The binder covers a surface of translation initiation factor IF-1 made of hydrophobic strand residues, the N-terminal segment and neighbouring loops. All structures and binding effects described here are computed predictions, not experimental findings.

Target sequence: MAKKDGAIEVEGRVVEPLPNAMFRIELENGHKVLAHISGKMRQHYIRILPEDRVVVELSPYDLSRGRIVYRYK

Starting sequence of the 78-residue helical minibinder: QSLEEYFERLLYGKDPGSEALRSQAEEYAENPDSFLEFYARAAKKQGFDDAEIERYVEIARRFMRAYRRYLRRERRRQ

Modelled complex:
Amino acid sequence: MAKKDGAIEVEGRVVEPLPNAMFRIELENGHKVLAHISGKMRQHYIRILPEDRVVVELSPYDLSRGRIVYRYK
Amino acid sequence: QSLEEYFERLLYGKDPGSEALRSQAEEYAENPDSFLEFYARAAKKQGFDDAEIERYVEIARRFMRAYRRYLRRERRRQ
């Protein structure tokens, strides 16, 4: 896991899809964030469904919106 | 004024999802300390040292403060 500009990677559960390929993700301790799917995952046609487990990248420059970089299973 | 321009595009752009983004953003801005603590804890587990964490937490705090300020201003305009 690479450290770049303070970004962290955290696990979450997909709560629901939102418009424009955004998703509501529930993190540890009930925190919720909005996240978009990464370009790499779009290139590979990865579908994100409710209850999927994902990894979200969060930046201290914008903690309100993350990036989904991995989907388990 | 780059943060204001960023917030304008993000929250009030012409995309269909802008309303959901605004609503969610307001919920998160109400408890910025909770997100900052979560960030700091995760960053420590992921190898950031204390000095790095303190610096990035301050960056994140400034972001959340500006975000709340922007949302309050936009509410008054409307």
């Amino acid at each position: 896991m690479a450290k770049k500009d303070g970004a962290i990677e955290v696990e979450g559960r997909v709560v629901e899809p939102l418009p424009n390929a955004m998703f509501r993700i529930e993190l540890e301790n009930g925190h919720k964030v909005l996240a978009h799917i990464s370009g790499k995952m779009r290139q590979h046609y990865i579908r994100i469904l409710p209850e999927d487990r994902v990894v979200v990248e969060l930046s201290p420059y914008d903690l309100s919106r993350g990036r989904i970089v991995y989907r388990y299973k | 004024q780059s943060l204001e321009e960023y917030f304008e595009r993000l929250l009030y752009g012409k995309d269909p999802g802008s309303e959901a983004l605004r609503s969610q953003a307001e919920e998160y801005a109400e408890n910025p300390d909770s997100f900052l603590e979560f960030y700091a804890r995760a960053a420590k587990k992921q190898g950031f040292d204390d000095a790095e964490i303190e610096r990035y937490v301050e960056i994140a705090r400034r972001f959340m403060r500006a975000y709340r300020r922007y949302l309050r201003r936009e509410r008054r305009r409307q």

Each variant is made from, and compared with, the best design so far, called the incumbent.

## Variant 1

Does Y39L + Q46S reduce affinity? Yes, predicted affinity decreases. On binder helix 3, Y39 and Q46 both touch target I8 and hydrogen-bond to the target backbone at G6 and E9, respectively. Leucine lacks the hydroxyl and meets target L63 instead, while serine hardly reaches the surface. The lost bonds and packing probably explain the decline.

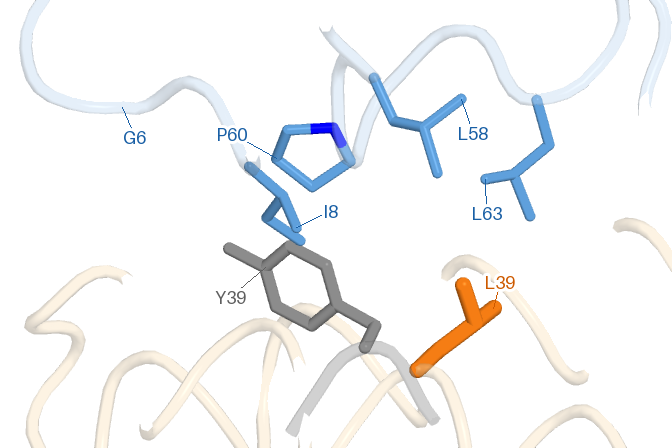
Y39L near target G6, I8, P60 and L63, with the old side chain gray, the new orange and target residues blue. These views use one predicted model apiece and draw its polar contacts as dashes; some don't hold up in repeat predictions, and the text doesn't count them.

## Variant 2

Could you say whether F35V + F48Y favours binding? Yes, it is predicted to, and becomes the incumbent. Binder residue 35 trades target V33 for L63. In the binder's loop, tyrosine keeps phenylalanine's contacts with target K3 and G6 and adds a hydrogen bond to the A7 backbone. Either substitution could be responsible.

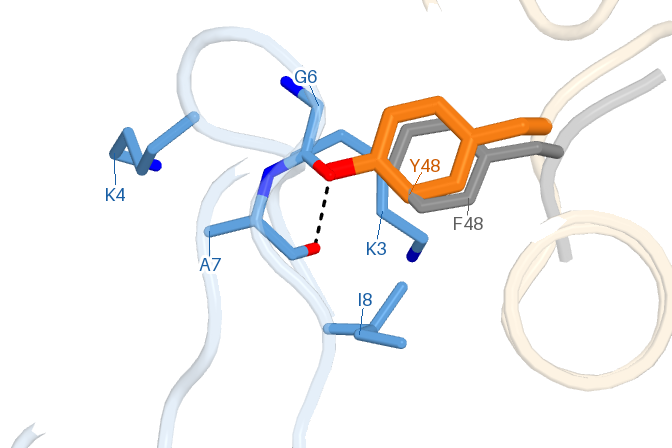
F48Y beside target K3, G6 and A7.

## Variant 3

How does F38S affect the bound state? The modelled complex is greatly destabilised, with no reliable placement of the binder. Binder F38 rests against target V10, L27 and N29, a largely hydrophobic patch that small, polar serine presumably cannot cover.

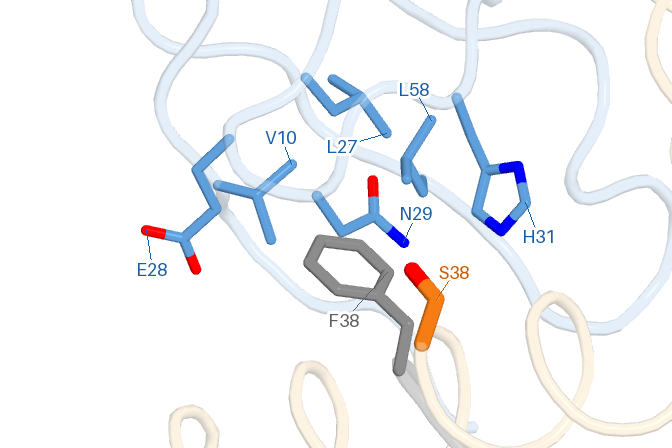
F38S overlaid on the earlier pose, near target V10, L27 and N29.

## Variant 4

Does G17D + V35I reduce affinity? No, predicted affinity increases, and both substitutions are kept. On binder helix 2, aspartate reaches target N20 and M22, where glycine had no steady contact. Isoleucine retains valine's partners, target H31 and L63, perhaps filling the space more snugly.

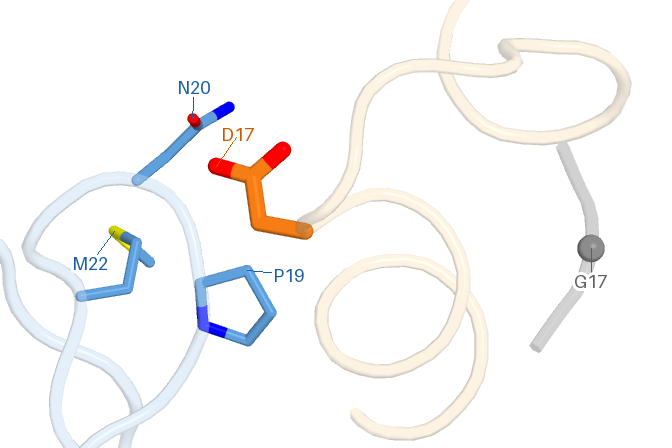
G17D near target P19, N20 and M22, with the old binder overlaid on the new pose.

## Variant 5

Is A42L + A60I a favourable change? No, it is predicted to be strongly unfavourable. Leucine makes fuller contact with target V10, but isoleucine loses alanine's fit against target P60 and L63. The binder shifts, and its D17 and L21 leave target M22, suggesting that the added bulk fits poorly.

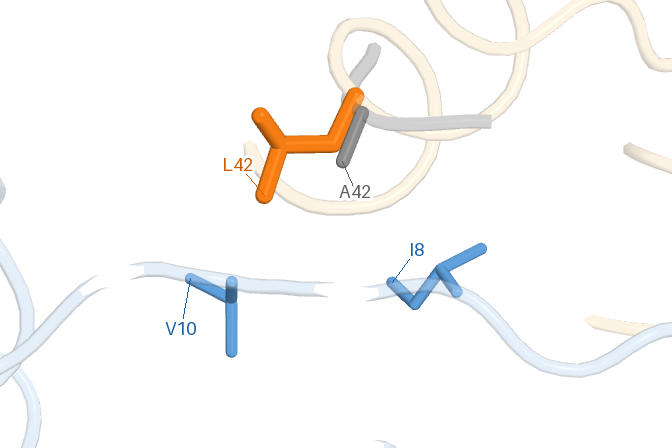
A42L beside target I8 and V10.

## Variant 6

How would you characterise the impact of F38Y + Y48F? The predicted bound state is greatly destabilised. Binder Y38 keeps the old contacts and adds target E28, but brings a hydroxyl to a hydrophobic patch. Binder F48 loses the hydrogen bonds to the target backbone at K3 and A7. Both changes may contribute.

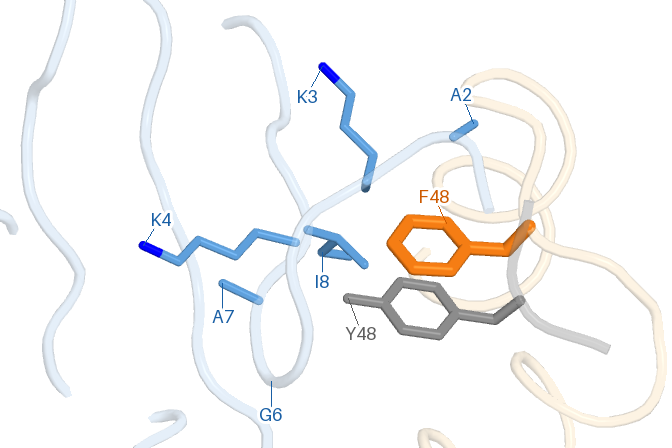
Y48F beside target K3, G6 and A7.

## Variant 7

Does Y6R weaken binding? No, computed affinity rises, giving a new incumbent. Tyrosine on binder helix 1 hydrogen-bonds to target D62, whereas arginine only grazes Y61 and D62. Elsewhere, binder Y28 gains a hydrogen bond to the target's L63 backbone, and binder Y56 meets target Y61. These adjustments, or attraction to the acidic D62, may explain the gain.

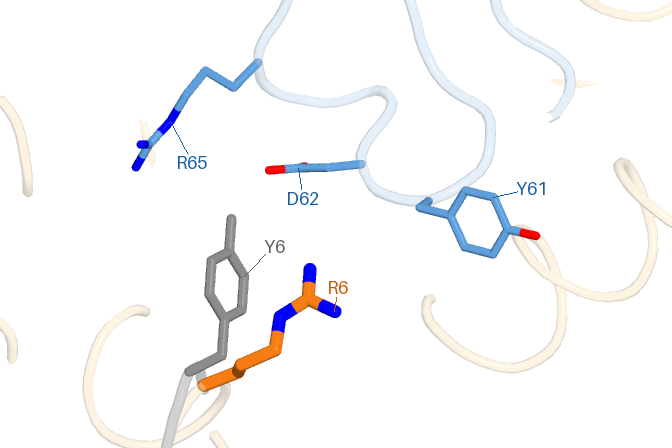
Y6R near target Y61, D62 and R65.

## Variant 8

Would A20V + F38W favour binding? No, the prediction is strongly unfavourable. Valine, like alanine, only skims the target. Tryptophan extends the contacts of binder position 38 to target I8 and L58, but binder D17 loses target N20 and M22. Extra bulk may unseat helix 2.

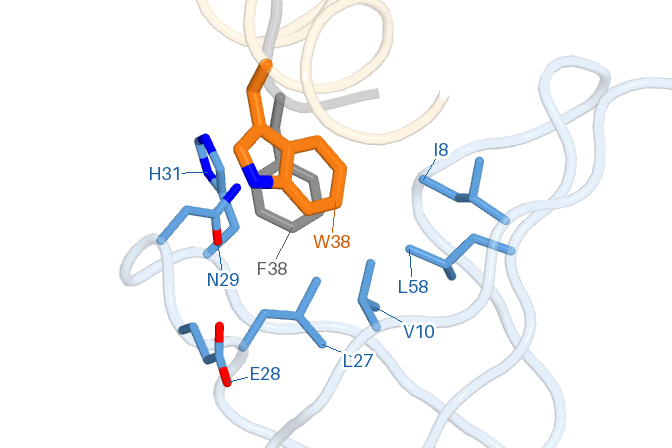
F38W among target I8, V10, L27, N29 and L58.

## Variant 9

What does E27D + A43Y do to the bound state? It greatly destabilises the modelled complex. Both positions previously offered little contact; now binder D27 hydrogen-bonds to target H31, and binder Y43 to the target's G6 backbone. However, binder D17 loses packing against target N20, and binder L21 leaves target M22 and R65. The new bonds apparently cannot compensate.

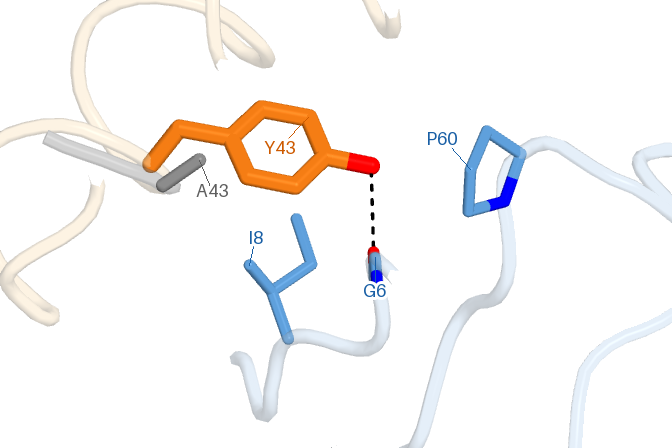
A43Y beside target G6, I8 and P60.

## Variant 10

Does R55E + A60M reduce affinity? Yes, predicted affinity falls sharply. Binder position 55 reverses charge but has no steady target contact in either form. Methionine presses against target P60 and L63, which alanine only brushes, while binder D17 loses target N20 and M22. The longer side chain may act as a wedge.

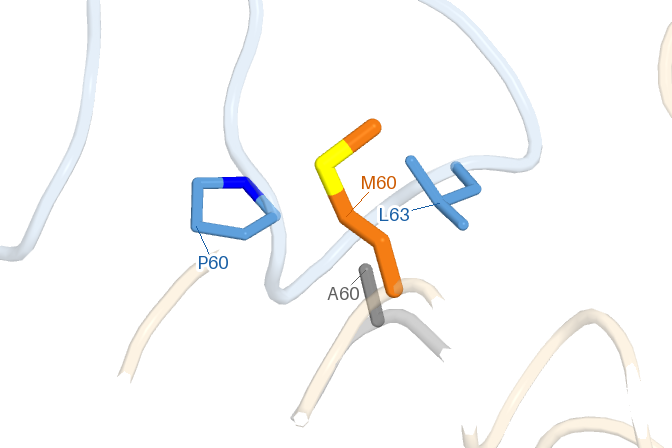
A60M beside target P60 and L63.

## Variant 11

Could you say whether F38K + Y39W is favourable? It is predicted to be highly unfavourable, and no dependable pose emerges. Lysine would bring charge to target V10 and L27, while tryptophan lacks the tyrosine hydroxyl suited to the target's G6 backbone. Either could be damaging.

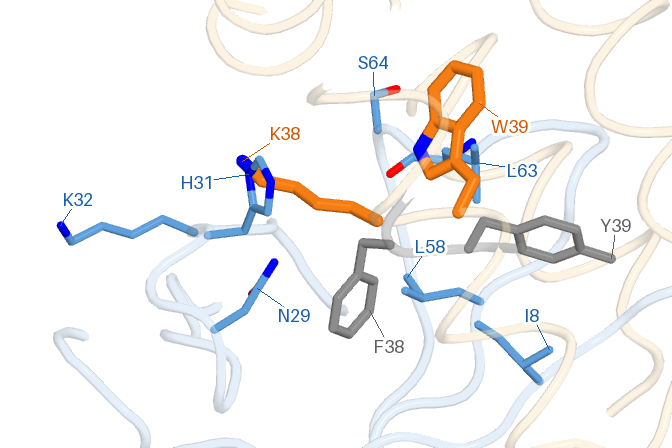
F38K + Y39W overlaid on the earlier pose, near target I8, N29, L58 and L63.

## Variant 12

How does A60M alone affect the bound state? The predicted complex is greatly destabilised, so the damage does not require R55E. Methionine again engages target P60 and L63, while binder L21 loses target M22 and R65. This spot on binder helix 4 probably needs a small residue for the rest to seat properly.

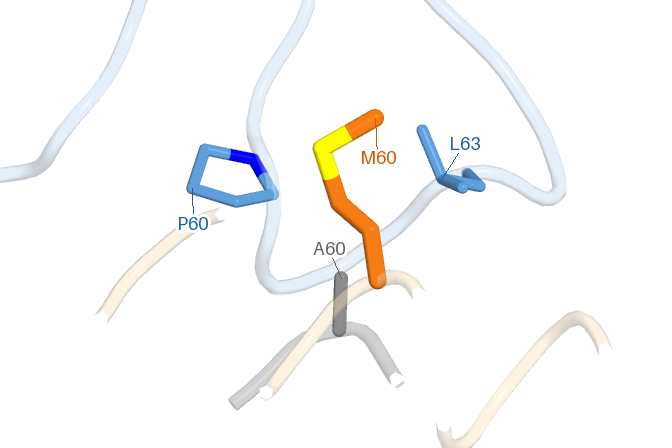
A60M near target P60 and L63.

## Variant 13

Does I35V lower affinity? Yes, predicted affinity drops steeply. Both side chains touch target L63, although binder M64 loses that contact and binder Y56 loses target Y61. These changes hardly explain so large an effect, but the reversal suggests that isoleucine's extra carbon contributes in variant 4.

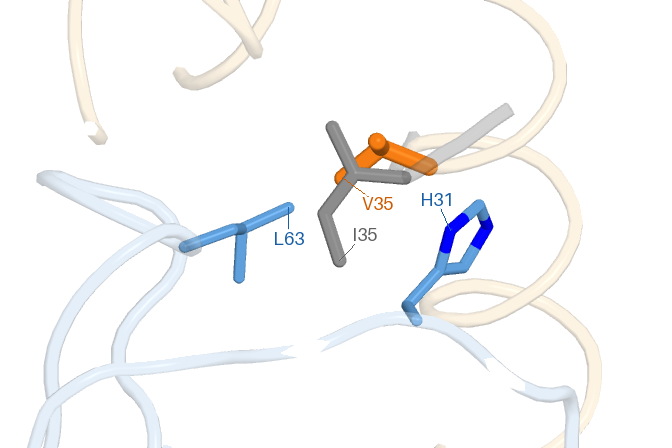
I35V beside target H31 and L63.

## Variant 14

Is R6Q + F38W favourable for binding? No, it is computed to be strongly unfavourable. Glutamine removes the positive charge near target D62, and tryptophan again spreads to target I8 and L58. The binder's Y28 and Y56 lose the contacts gained in variant 7, which may account for some of the decline.

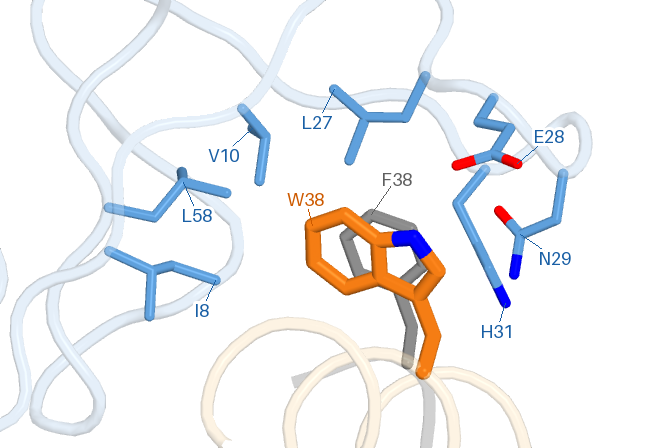
F38W near target I8, V10, L27 and L58.

## Variant 15

What is the impact of S34E + I59A? The modelled bound state is greatly destabilised. Glutamate loses serine's faint contact with target H31, while alanine keeps target Y61 and adds P60. Those contacts explain little; the cost may lie elsewhere, as binder I35 separates from target L63 and binder Y48 loses packing with target A7.

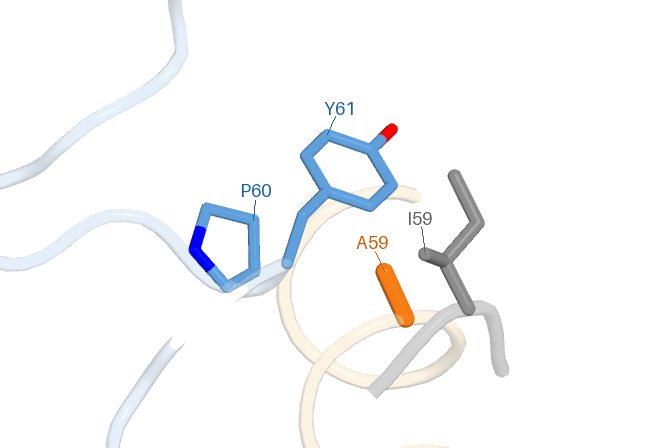
I59A beside target P60 and Y61.

## Variant 16

Does R6M + A43D reduce affinity? Yes, expected affinity falls sharply, and the binder's position becomes uncertain. Methionine removes the charge near target D62, and aspartate would put a carboxylate by the hydrophobic target I8, which alanine lightly touches. Both are plausible causes.

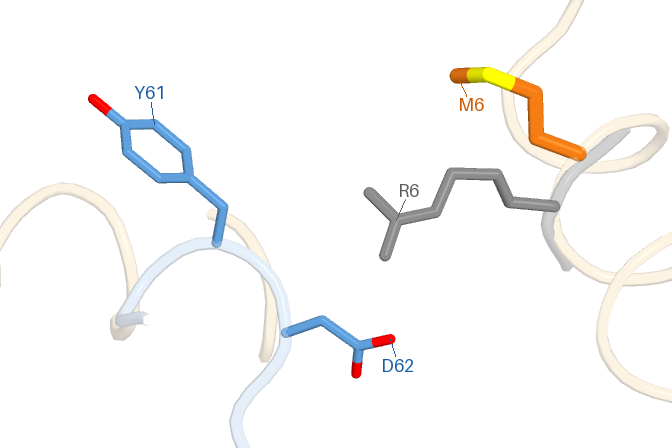
R6M overlaid on the earlier pose, near target Y61 and D62.

## Variant 17

Is F38W favourable by itself? No, it is predicted to be unfavourable, though less severely than alongside A20V or R6Q. Tryptophan retains target V10, L27 and N29 and adds I8 and L58, while binder Y56 loses target Y61. The larger ring touches more but apparently fits less well.

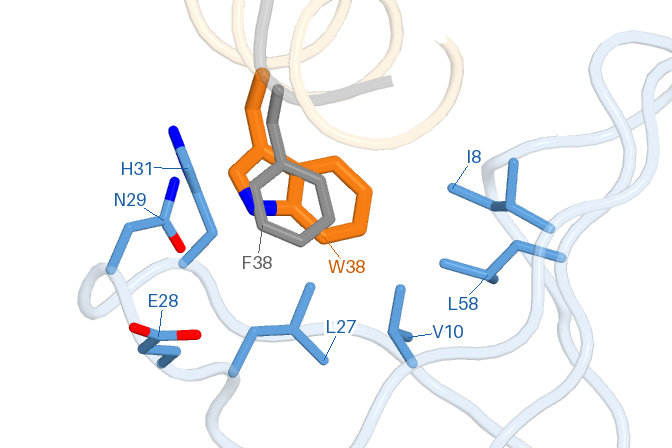
F38W among target I8, V10, L27, N29 and L58.

## Variant 18

How would you characterise the effect of I35Q + Q46H? The computed bound state is greatly destabilised. Histidine preserves the contact with target I8 and the hydrogen bond to the E9 backbone. Polar binder Q35 leaves target L63 for H31, and binder D17 loses target N20 and M22. Given variant 13, losing isoleucine is the likelier cause, though histidine is untested alone.

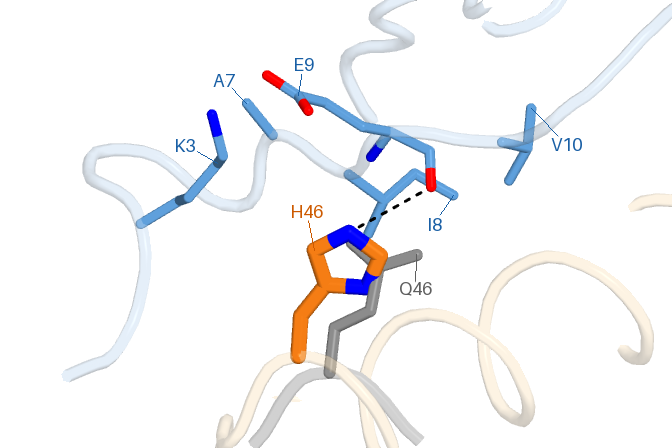
Q46H beside target I8, E9 and V10.

## What the target wants

The best design is variant 7, which carries Y6R + G17D + F35I + F48Y. It is predicted to bind far better than the start, with a confidently modelled interface.

Final sequence: QSLEERFERLLYGKDPDSEALRSQAEEYAENPDSILEFYARAAKKQGYDDAEIERYVEIARRFMRAYRRYLRRERRRQ

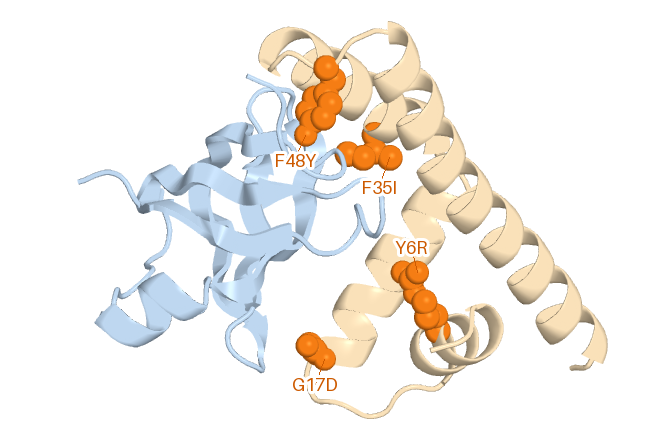
The final complex, with the target pale blue, the binder pale orange and side chains that differ from the start as orange spheres.

The predictions favour a closely fitted hydrophobic centre: phenylalanine at binder position 38 against target V10 and L27, and isoleucine at 35 against target L63. Around it, they favour side chains that both pack and hydrogen-bond to backbone. Binder Y39, Q46, Y48 and Y56 do this along the target's N-terminal stretch, and binder Y28 does it at target L63. Arginine is preferred at binder position 6, near target D62. Binder D17 appears to suit target N20 and M22, though it is never tested alone.

The predictions argue against shrinking or enlarging binder F38, shortening I35, or adding bulk at A60. Paired substitutions also caution against charge beside the target's hydrophobic strand residues and against removing tyrosines that bond to its backbone. New contacts tend not to help when they loosen binder helix 2 from target N20 and M22.